# Side-chain swaps in an antibody Fv against an mRNA interferase

The starting design is an antibody Fv, modelled with both its heavy chain (HC) and light chain (LC) resting against the target, an mRNA interferase from Bacteroidota.

Starting design: VH: EVQLQESGPSLVKPSQTLSLTCSVTGDDVGNAQMSWIRKFPGNKLEYMGYILFFGLTAYHPSLKSRISITRDTSKNQHYLQLSSVTTEDTATYYCANQLRGYWGEGTLVTVSA VL: DIVLTQSPATLSVTPGDSVSLSCRASQSVKILLHWYQQKSHESPRLLIKYATISMSGIPSRFSGSGSGTDFTLSINSVETEDFGMYFCQQRSKRPFTFGGGTKLEIK

Target: MVTKPFEIYLANLNQKKGHEVGKTRPVVVVHSQLIEGLLTTSMICPITTQLSSATLLRVHIPFQDAATTGLSGPSDVIVDQIRSIDNQRLIKKLGELPSAQAEQLQKNLQTILAV

The predicted pose of the binder on its target:
Amino acid sequence: MVTKPFEIYLANLNQKKGHEVGKTRPVVVVHSQLIEGLLTTSMICPITTQLSSATLLRVHIPFQDAATTGLSGPSDVIVDQIRSIDNQRLIKKLGELPSAQAEQLQKNLQTILAV
Amino acid sequence: EVQLQESGPSLVKPSQTLSLTCSVTGDDVGNAQMSWIRKFPGNKLEYMGYILFFGLTAYHPSLKSRISITRDTSKNQHYLQLSSVTTEDTATYYCANQLRGYWGEGTLVTVSA
Amino acid sequence: DIVLTQSPATLSVTPGDSVSLSCRASQSVKILLHWYQQKSHESPRLLIKYATISMSGIPSRFSGSGSGTDFTLSINSVETEDFGMYFCQQRSKRPFTFGGGTKLEIK
Repeated sequence: MVTKPFEIYLANLNQKKGHEVGKTRPVVVVHSQLIEGLLTTSMICPITTQLSSATLLRVHIPFQDAATTGLSGPSDVIVDQIRSIDNQRLIKKLGELPSAQAEQLQKNLQTILAV
Repeated sequence: EVQLQESGPSLVKPSQTLSLTCSVTGDDVGNAQMSWIRKFPGNKLEYMGYILFFGLTAYHPSLKSRISITRDTSKNQHYLQLSSVTTEDTATYYCANQLRGYWGEGTLVTVSA
Repeated sequence: DIVLTQSPATLSVTPGDSVSLSCRASQSVKILLHWYQQKSHESPRLLIKYATISMSGIPSRFSGSGSGTDFTLSINSVETEDFGMYFCQQRSKRPFTFGGGTKLEIK
């Protein structure tokens, strides 16, 4: 499986927690395929419907973009919960982050990682 | 639960290379950044550098010529090498995941003839 | 390099007092300022990230405020376990830097 930056996938994030086994949620792929070709892991940020006004740590995805994103409602990308996951945990592609939100996510990530 | 533990020599002679290991236990899915920090006598903290998940490193400019931060993902370990040490490198060395706020217990390294 | 100046260097208080610890940056770090507590013979513990966000498990008596260059860590009703060193850290611009610390001690 080859992931591209800013694709949205449904992912299984709760492998080791018994009460959350099989729980799935949307994630956005944040550029892990930059230079070296095929990787077995992807860097992701989780997506939540529990919205917040924290602008550095959240990127809001409005529901009006649902045809592009494949999300079922207004959502936030949780920027500071960036993590690496095995590509085997990616279940299916839901869509893509729109260009404005992708640009914002990249800027927010550069800020919190100081890169 | 995530735990970090530093290991390596407690005494190093001047001009030698200091080599430390950070062993990480627990779920490593969230390891996006590993940092090395040292605390000098007198309680001064210095951020030495970091390595990101995909191998990008950044080092303190004053250390850039003598520092190397590397990792072995199969062993879930990160490493610090600091060459050409002097007595001014005597400090307690910490590894840390600063995004998650986890620090190791620290290991005192004394540089002495 | 961004210099973080913490004041006061030492703060002597009686348990139950409320205190404020200052951290001033030599240039704007926006909200990329973090607060740590370090007790004797322990490693630092992250209290507040991004100027105002308390870490899970941190007592509610700790709070952070500020942005840009002026930051404050507040402790309402200091308890005996709160004595120790407090450091601020910026991660806005490399090299990342720490303040010199404030020692909170019993009067």

Binder residues carry HC or LC, and numbering runs sequentially along each chain. HC Phe53 lies against target Met43 and Ser84, and HC Leu99 against target Leu113. LC Ile31 meets target Leu56, LC Leu32 meets target Thr111, LC Tyr50 covers target Leu57 and Ile112, and LC Phe96 rests on target Ala114. Beside these largely nonpolar contacts, framework residue LC Lys49 forms a salt bridge with target Asp80, while HC Arg100 sits near the like-charged target Arg83.

All structures and binding outcomes here are computed estimates, and none has been measured.

## HC L99D + LC I31H

Is HC L99D + LC I31H a stronger binder than the starting design? No, it is predicted to be far weaker. HC Leu99 and LC Ile31 lie against target Leu113 and Leu56 respectively, and the variant cannot be placed reliably. A carboxylate and a polar ring are probably poor partners for those leucines, though their effects cannot be separated.

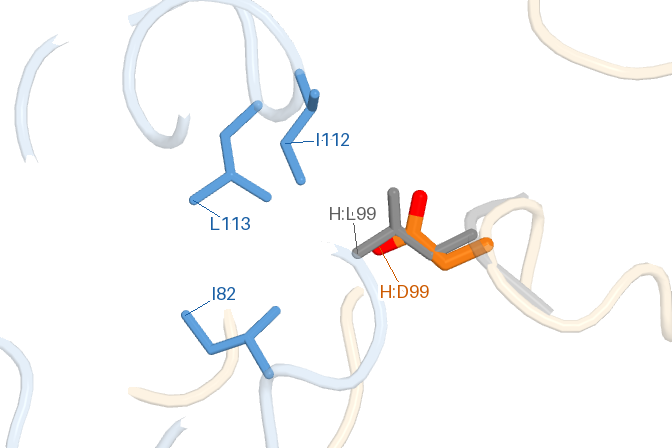
HC L99D, laid onto the earlier design's pose near target Ile82, Ile112 and Leu113, with the old side chain gray, the new one orange and target residues blue. In every panel, a dashed line is a polar contact in that particular model; the description keeps to bonds found in a majority of the models.

## LC R94Y + LC F96H

Does LC R94Y + LC F96H reduce affinity? Yes, predicted affinity falls sharply. In CDR-L3, LC Phe96 rests on target Ala114 and LC Arg94 grazes it. No dependable binding position emerges after the swaps. Histidine may cover alanine's methyl group less well than phenylalanine does, but losing the arginine could also matter.

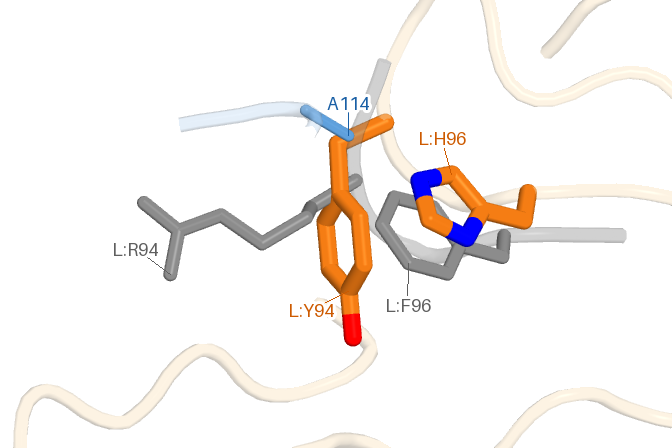
LC R94Y + LC F96H beside target Ala114.

## HC N31S + HC A32D

True or false: HC N31S + HC A32D and the starting design bind about equally? False, the variant is predicted to bind better, and both swaps are carried forward. HC Ala32 only brushes target Met43 and Ile82, whereas aspartate hydrogen-bonds to Ser84 on a target strand. HC position 31 has no steady contact either way, and LC Leu32 gains target Ile112. The new hydrogen bond is a plausible contributor, although neither swap is tested alone.

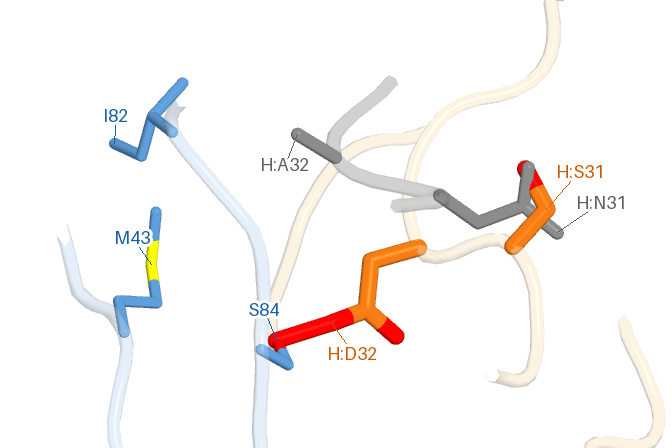
HC N31S + HC A32D with target Met43, Ile82 and Ser84.

## HC F53I + LC L32I

How would HC F53I + LC L32I change engagement with the target? It weakens modelled engagement relative to the best design so far. HC Ile53 keeps the phenylalanine's contact with target Met43. However, LC Leu32 fits against target Leu56, Thr111 and Ile112, while isoleucine only skims Thr111. The binder shifts, bringing HC Val29 onto target Ser84. Both swaps preserve hydrophobicity, so shape is the likelier problem.

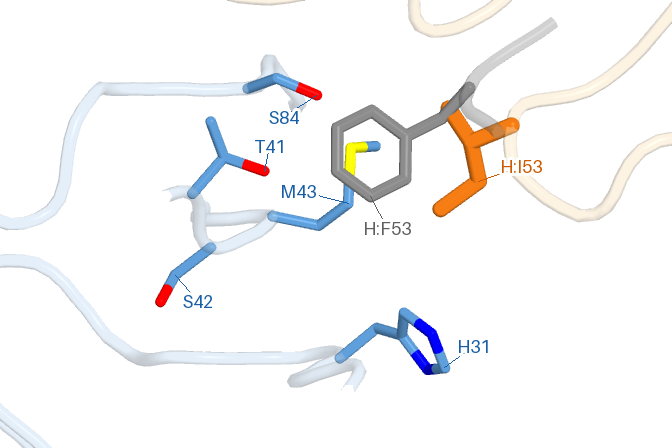
HC F53I with target His31, Thr41, Met43 and Ser84.

## HC L56K + LC S56G

Will the target be bound less tightly after HC L56K + LC S56G? No, the prediction is tighter binding, and both swaps are kept. HC position 56 has no steady contact before or after, and LC Gly56 adds only a light touch on target His19. The binder resettles, though: HC Ser31 hydrogen-bonds to target Thr41, and HC Arg100 gains a backbone hydrogen bond with target His19 and lies against target Arg83. The benefit appears to be indirect.

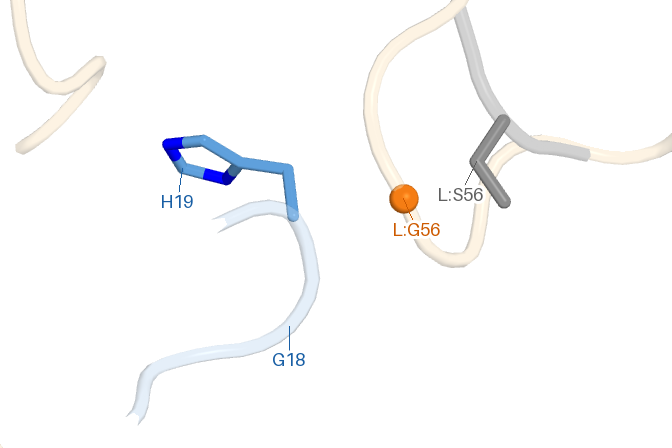
LC S56G near target Gly18 and His19.

## HC F54L + HC Y102G

Is HC F54L + HC Y102G a stronger binder than the best design so far? No, it is computed to be much weaker. HC Tyr102 leans on target Lys17 and hydrogen-bonds to target Glu20, and glycine does neither. HC position 54 trades target His31 for Leu39 as the binder moves, and the hydrogen bonds to target Thr41 and His19 disappear. Removing the tyrosine probably loosens the hold on the target loop around Glu20.

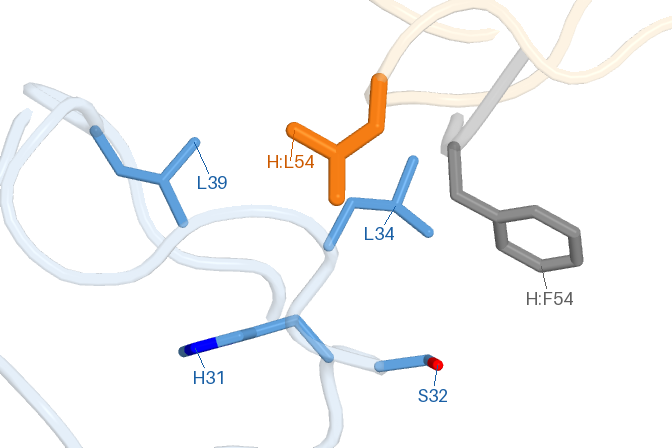
HC F54L with target His31, Ser32, Leu34 and Leu39.

## LC L32F + LC Y50G

Does LC L32F + LC Y50G lower affinity? Yes, expected affinity drops steeply. LC Tyr50 spans target Leu57, Asp80 and Ile112, while LC Leu32 now only grazes target Leu56 and Thr111. The variant has no trustworthy placement. Glycine presumably leaves the tyrosine's broad patch uncovered, and the larger ring at LC position 32 may bring its own difficulty.

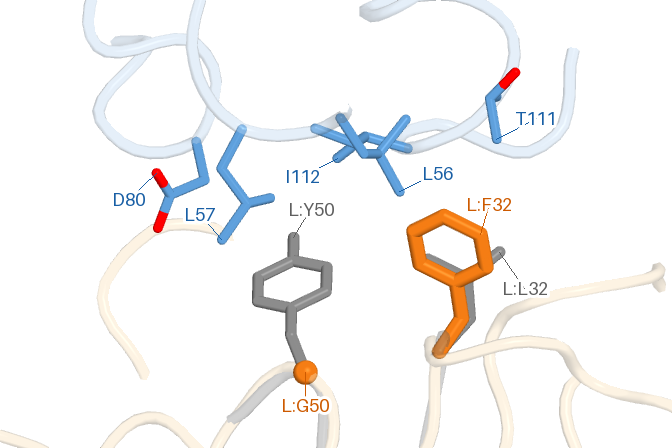
LC L32F + LC Y50G, laid onto the earlier design's pose, with target Leu56, Leu57, Asp80, Thr111 and Ile112.

## HC Y102H + LC K49R

Is it true that HC Y102H + LC K49R binds about as well as the best design so far? No, it is predicted to bind worse. LC Arg49 preserves the salt bridge to target Asp80, but HC His102 loses the tyrosine's contacts with target Lys17 and Glu20. Nearby, HC Arg100 lets go of target His19 and Arg83 and loses a salt bridge to target Glu20. This suggests that histidine is too short to replace tyrosine here.

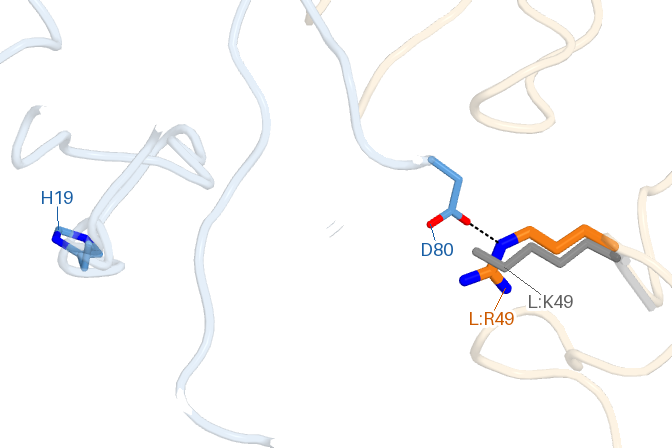
LC K49R with target His19 and Asp80.

## HC L52R + LC R94L

What does HC L52R + LC R94L do to engagement? It greatly weakens predicted engagement. LC Arg94 hydrogen-bonds to the backbone of target Ala114, which a leucine side chain cannot do. HC Leu52 just reaches target Val115, so arginine there may crowd a charge against nonpolar side chains. Both explanations are tentative, since the variant's position is uncertain.

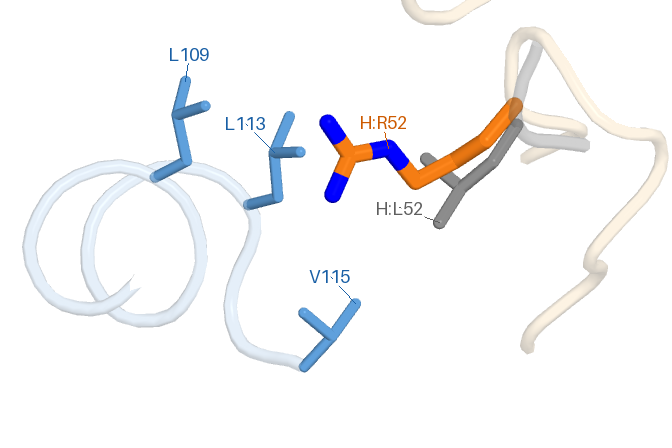
HC L52R, laid onto the earlier design's pose, with target Leu109, Leu113 and Val115.

## HC Y50V + HC R100E

Is the target held less tightly after HC Y50V + HC R100E? Yes, modelled binding is looser. Reversing the charge removes a possible repulsion from target Arg83, but HC Arg100 also pairs with target Glu20 and makes a backbone hydrogen bond with target His19. HC Glu100 holds none of these, perhaps because the target's glutamate repels it. HC Val50 drops the tyrosine's faint contacts with target Leu113 to Val115, and new LC contacts with target Leu57 and Leu113 do not compensate.

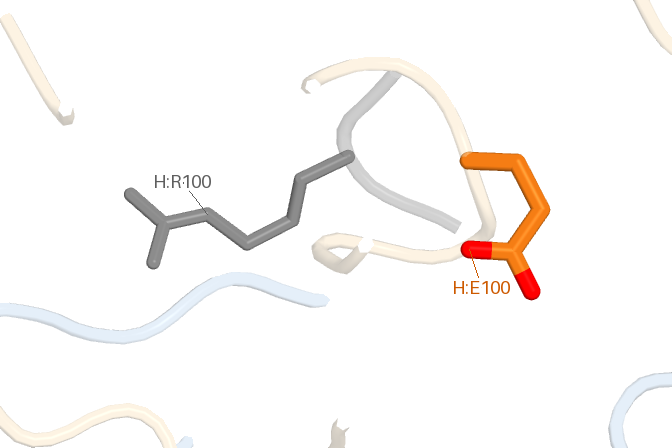
HC R100E, with the old binder laid onto the new pose and no target residue close enough to draw.

## HC D28Y + LC K49V

Does HC D28Y + LC K49V make a stronger binder than the best design so far? No, the prediction is a far weaker one. HC Asp28 pairs with target Arg89, and LC Lys49 with target Asp80. Neither neutral replacement can form a salt bridge, and the variant finds no reliable seat. At least one of these charge pairs probably matters a good deal.

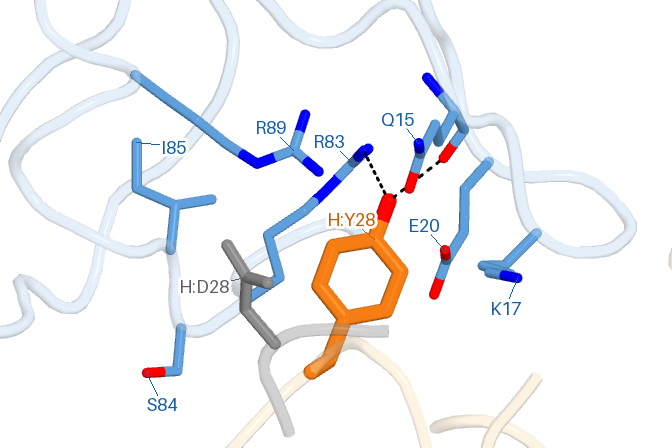
HC D28Y with target residues including Gln15, Lys17, Arg83 and Arg89.

## HC S31N + HC D32F

Does HC S31N + HC D32F cost affinity? Yes, computed affinity decreases. HC Phe32 exchanges the aspartate's contact with target Ser84 for target Met43, Ile82 and Leu113. HC Asn31 brushes target Ser84 in place of serine's hydrogen bond to target Thr41. The binder shifts, HC Asp28 loses its salt bridge, and HC Phe53 loses target Ile82. The new ring may be competing for a patch that is already occupied.

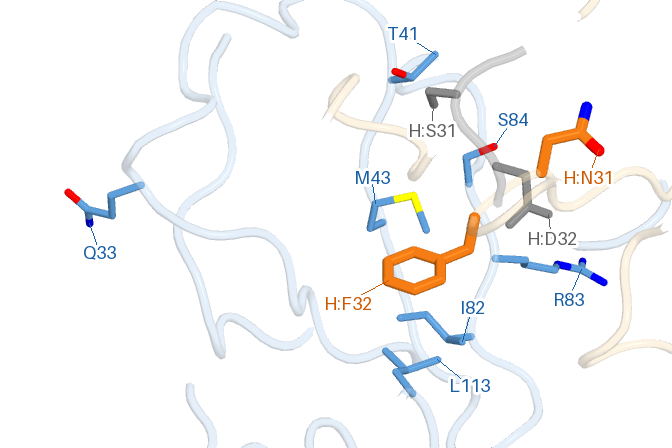
HC S31N + HC D32F with target Thr41, Met43, Ile82, Ser84 and Leu113.

## HC F53W + LC L32R

True or false: HC F53W + LC L32R roughly matches the best design so far? False, it is predicted to bind far worse. HC Trp53 keeps target Met43 and Ile82 and adds target His31 and Leu113. LC Arg32 retains only the leucine's slight touch on target Thr111. Meanwhile HC Leu99 loses target Leu113, HC Arg100 loses target His19, and LC Tyr50 trades target Asp80 for Leu56. The bigger ring may displace its neighbours, and the arginine has no evident partner for its charge.

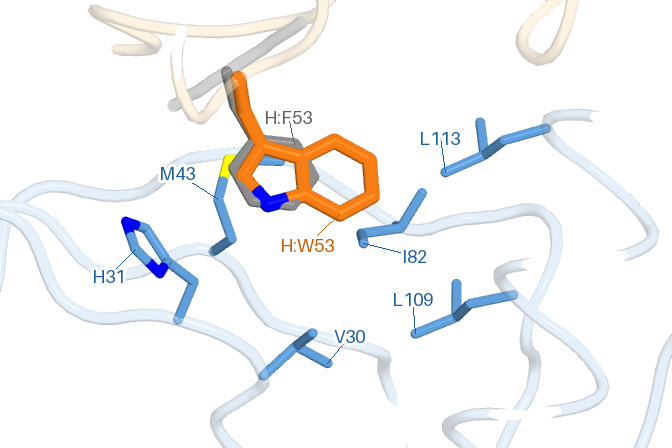
HC F53W with target His31, Met43, Ile82 and Leu113.

## HC D32L + HC L99F

How does HC D32L + HC L99F affect engagement? Modelled engagement becomes much weaker. HC Leu32 leaves target Ser84 for Met43, Ile82 and Leu113, while HC Phe99 keeps target Leu113 and adds Ile112. In exchange, HC Ser31, Phe53 and Phe54 lose target Thr41, Ile82 and His31 respectively. Extra hydrophobic bulk again seems to come at the expense of existing contacts.

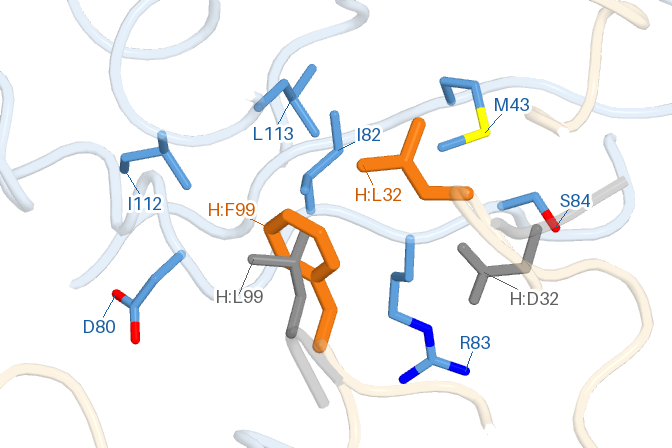
HC D32L + HC L99F with target Met43, Ile82, Ser84, Ile112 and Leu113.

## LC I31Q + LC Y50W

Will the target be bound less tightly after LC I31Q + LC Y50W? No, predicted binding is about equally tight, and the best design so far stays in place. LC Trp50 covers target Leu57, Asp80 and Ile112 as tyrosine does, adding a hydrogen bond to that aspartate. LC Gln31 gives up target Leu56, and HC Ser31 and Leu99 lose target Thr41 and Leu113. The gains and losses may cancel.

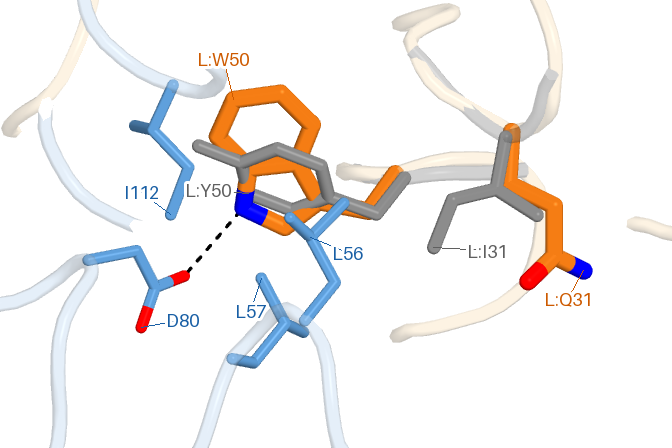
LC I31Q + LC Y50W with target Leu56, Leu57, Asp80 and Ile112.

## HC D32N + LC S92R

Is HC D32N + LC S92R stronger than the best design so far? No, its computed binding is far weaker. HC Asn32 loses the aspartate's contact with target Ser84, while LC position 92 only skims target Ala114 either way. The binder moves, and HC Ser31, Leu99 and Tyr102 lose contacts with target Thr41, Leu113 and Glu20. Asparagine is close to aspartate in size, so charge may matter at HC position 32, though the added arginine could also be responsible.

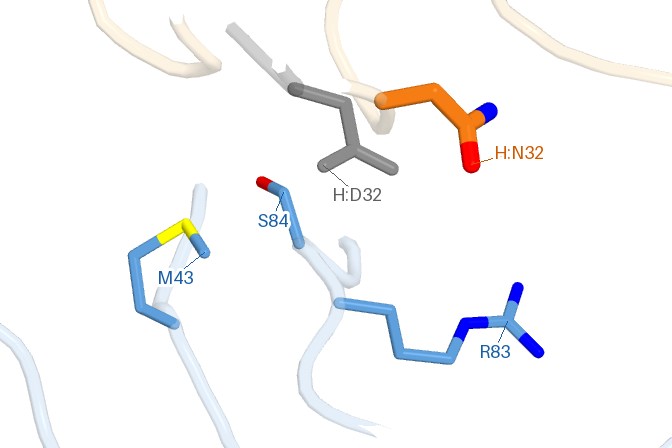
HC D32N with target Met43, Arg83 and Ser84.

## HC Y50T + HC Q98E

Does HC Y50T + HC Q98E reduce affinity? No, predicted affinity increases, and both swaps are carried forward. HC Thr50 gives up the tyrosine's glancing contacts with target Leu113, Ala114 and Val115, and HC position 98 has no steady contact in either form. LC Arg94 gains a hydrogen bond to the backbone of target Leu113, while HC Ser31 loses its bond to target Thr41. The same LC Arg94 bond appears in the design containing HC Y50V, so a smaller residue may make room for it. The contacts do not otherwise explain the gain.

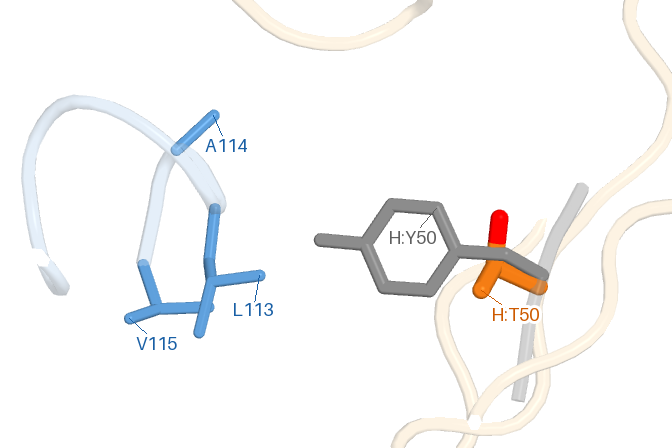
HC Y50T with target Leu113, Ala114 and Val115.

## HC D32I + HC F53L

Is it true that HC D32I + HC F53L and the best design so far bind about equally? No, the variant is expected to bind far worse. HC Phe53 now nestles among target His31, Met43, Ile82 and Leu113, with HC Asp32 lightly touching target Met43, Arg83 and Ser84. The variant cannot be positioned with confidence. Leucine may underfill the ring's site, and isoleucine removes a negative charge near the target's arginine.

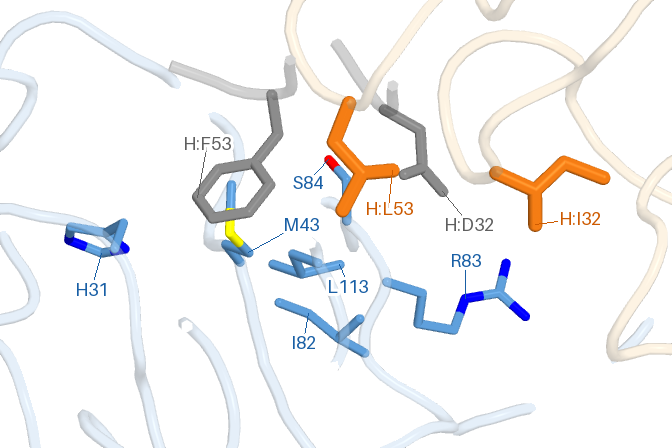
HC D32I + HC F53L with target His31, Met43, Ile82, Arg83, Ser84 and Leu113.

## The resulting design and what the target wants

The best design overall carries HC N31S + A32D + Y50T + L56K + Q98E and LC S56G. It is predicted to bind far better than the start, and its interface is modelled with confidence.

Final design: VH: EVQLQESGPSLVKPSQTLSLTCSVTGDDVGSDQMSWIRKFPGNKLEYMGTILFFGKTAYHPSLKSRISITRDTSKNQHYLQLSSVTTEDTATYYCANELRGYWGEGTLVTVSA VL: DIVLTQSPATLSVTPGDSVSLSCRASQSVKILLHWYQQKSHESPRLLIKYATISMGGIPSRFSGSGSGTDFTLSINSVETEDFGMYFCQQRSKRPFTFGGGTKLEIK

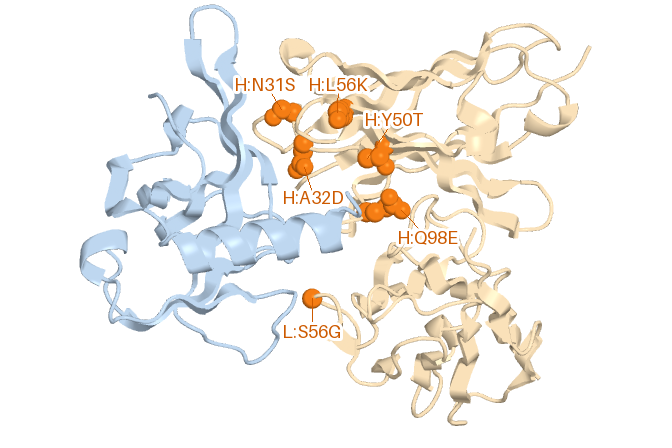
The whole final complex, with the target pale blue, the binder pale orange and side chains that differ from the start as orange spheres.

Because the swaps come in pairs, preferences at single positions are inferences. The predictions favor a hydrophobic core of well-matched shapes: HC Phe53 against target His31, Met43, Ile82 and Leu113, HC Leu99 on target Leu113, and LC Phe96 on target Ala114. They also favor a large aromatic at LC position 50 over target Leu57 and Ile112, with tryptophan apparently tolerated in place of tyrosine. HC Val29 adds contact with target Thr41 and Ser84 to Asp86, though no swap tests it.

Around that core, the predictions favor complementary polar groups. HC Asp28 pairs with target Arg89 and LC Lys49 with target Asp80. HC Arg100 and Tyr102 hold target His19 and Glu20, and LC Arg94 hydrogen-bonds to the backbone of target Leu113 and Ala114. Designs fare best with aspartate at HC position 32, even though its final contacts are light.

The predictions disfavor bulky hydrophobic residues at HC position 32, reshaping HC Phe53, putting charge into the core, stripping away contacting aromatics and breaking salt bridges. The gains all come from swaps at positions with little or no prior contact, which leave the main interface side chains in place.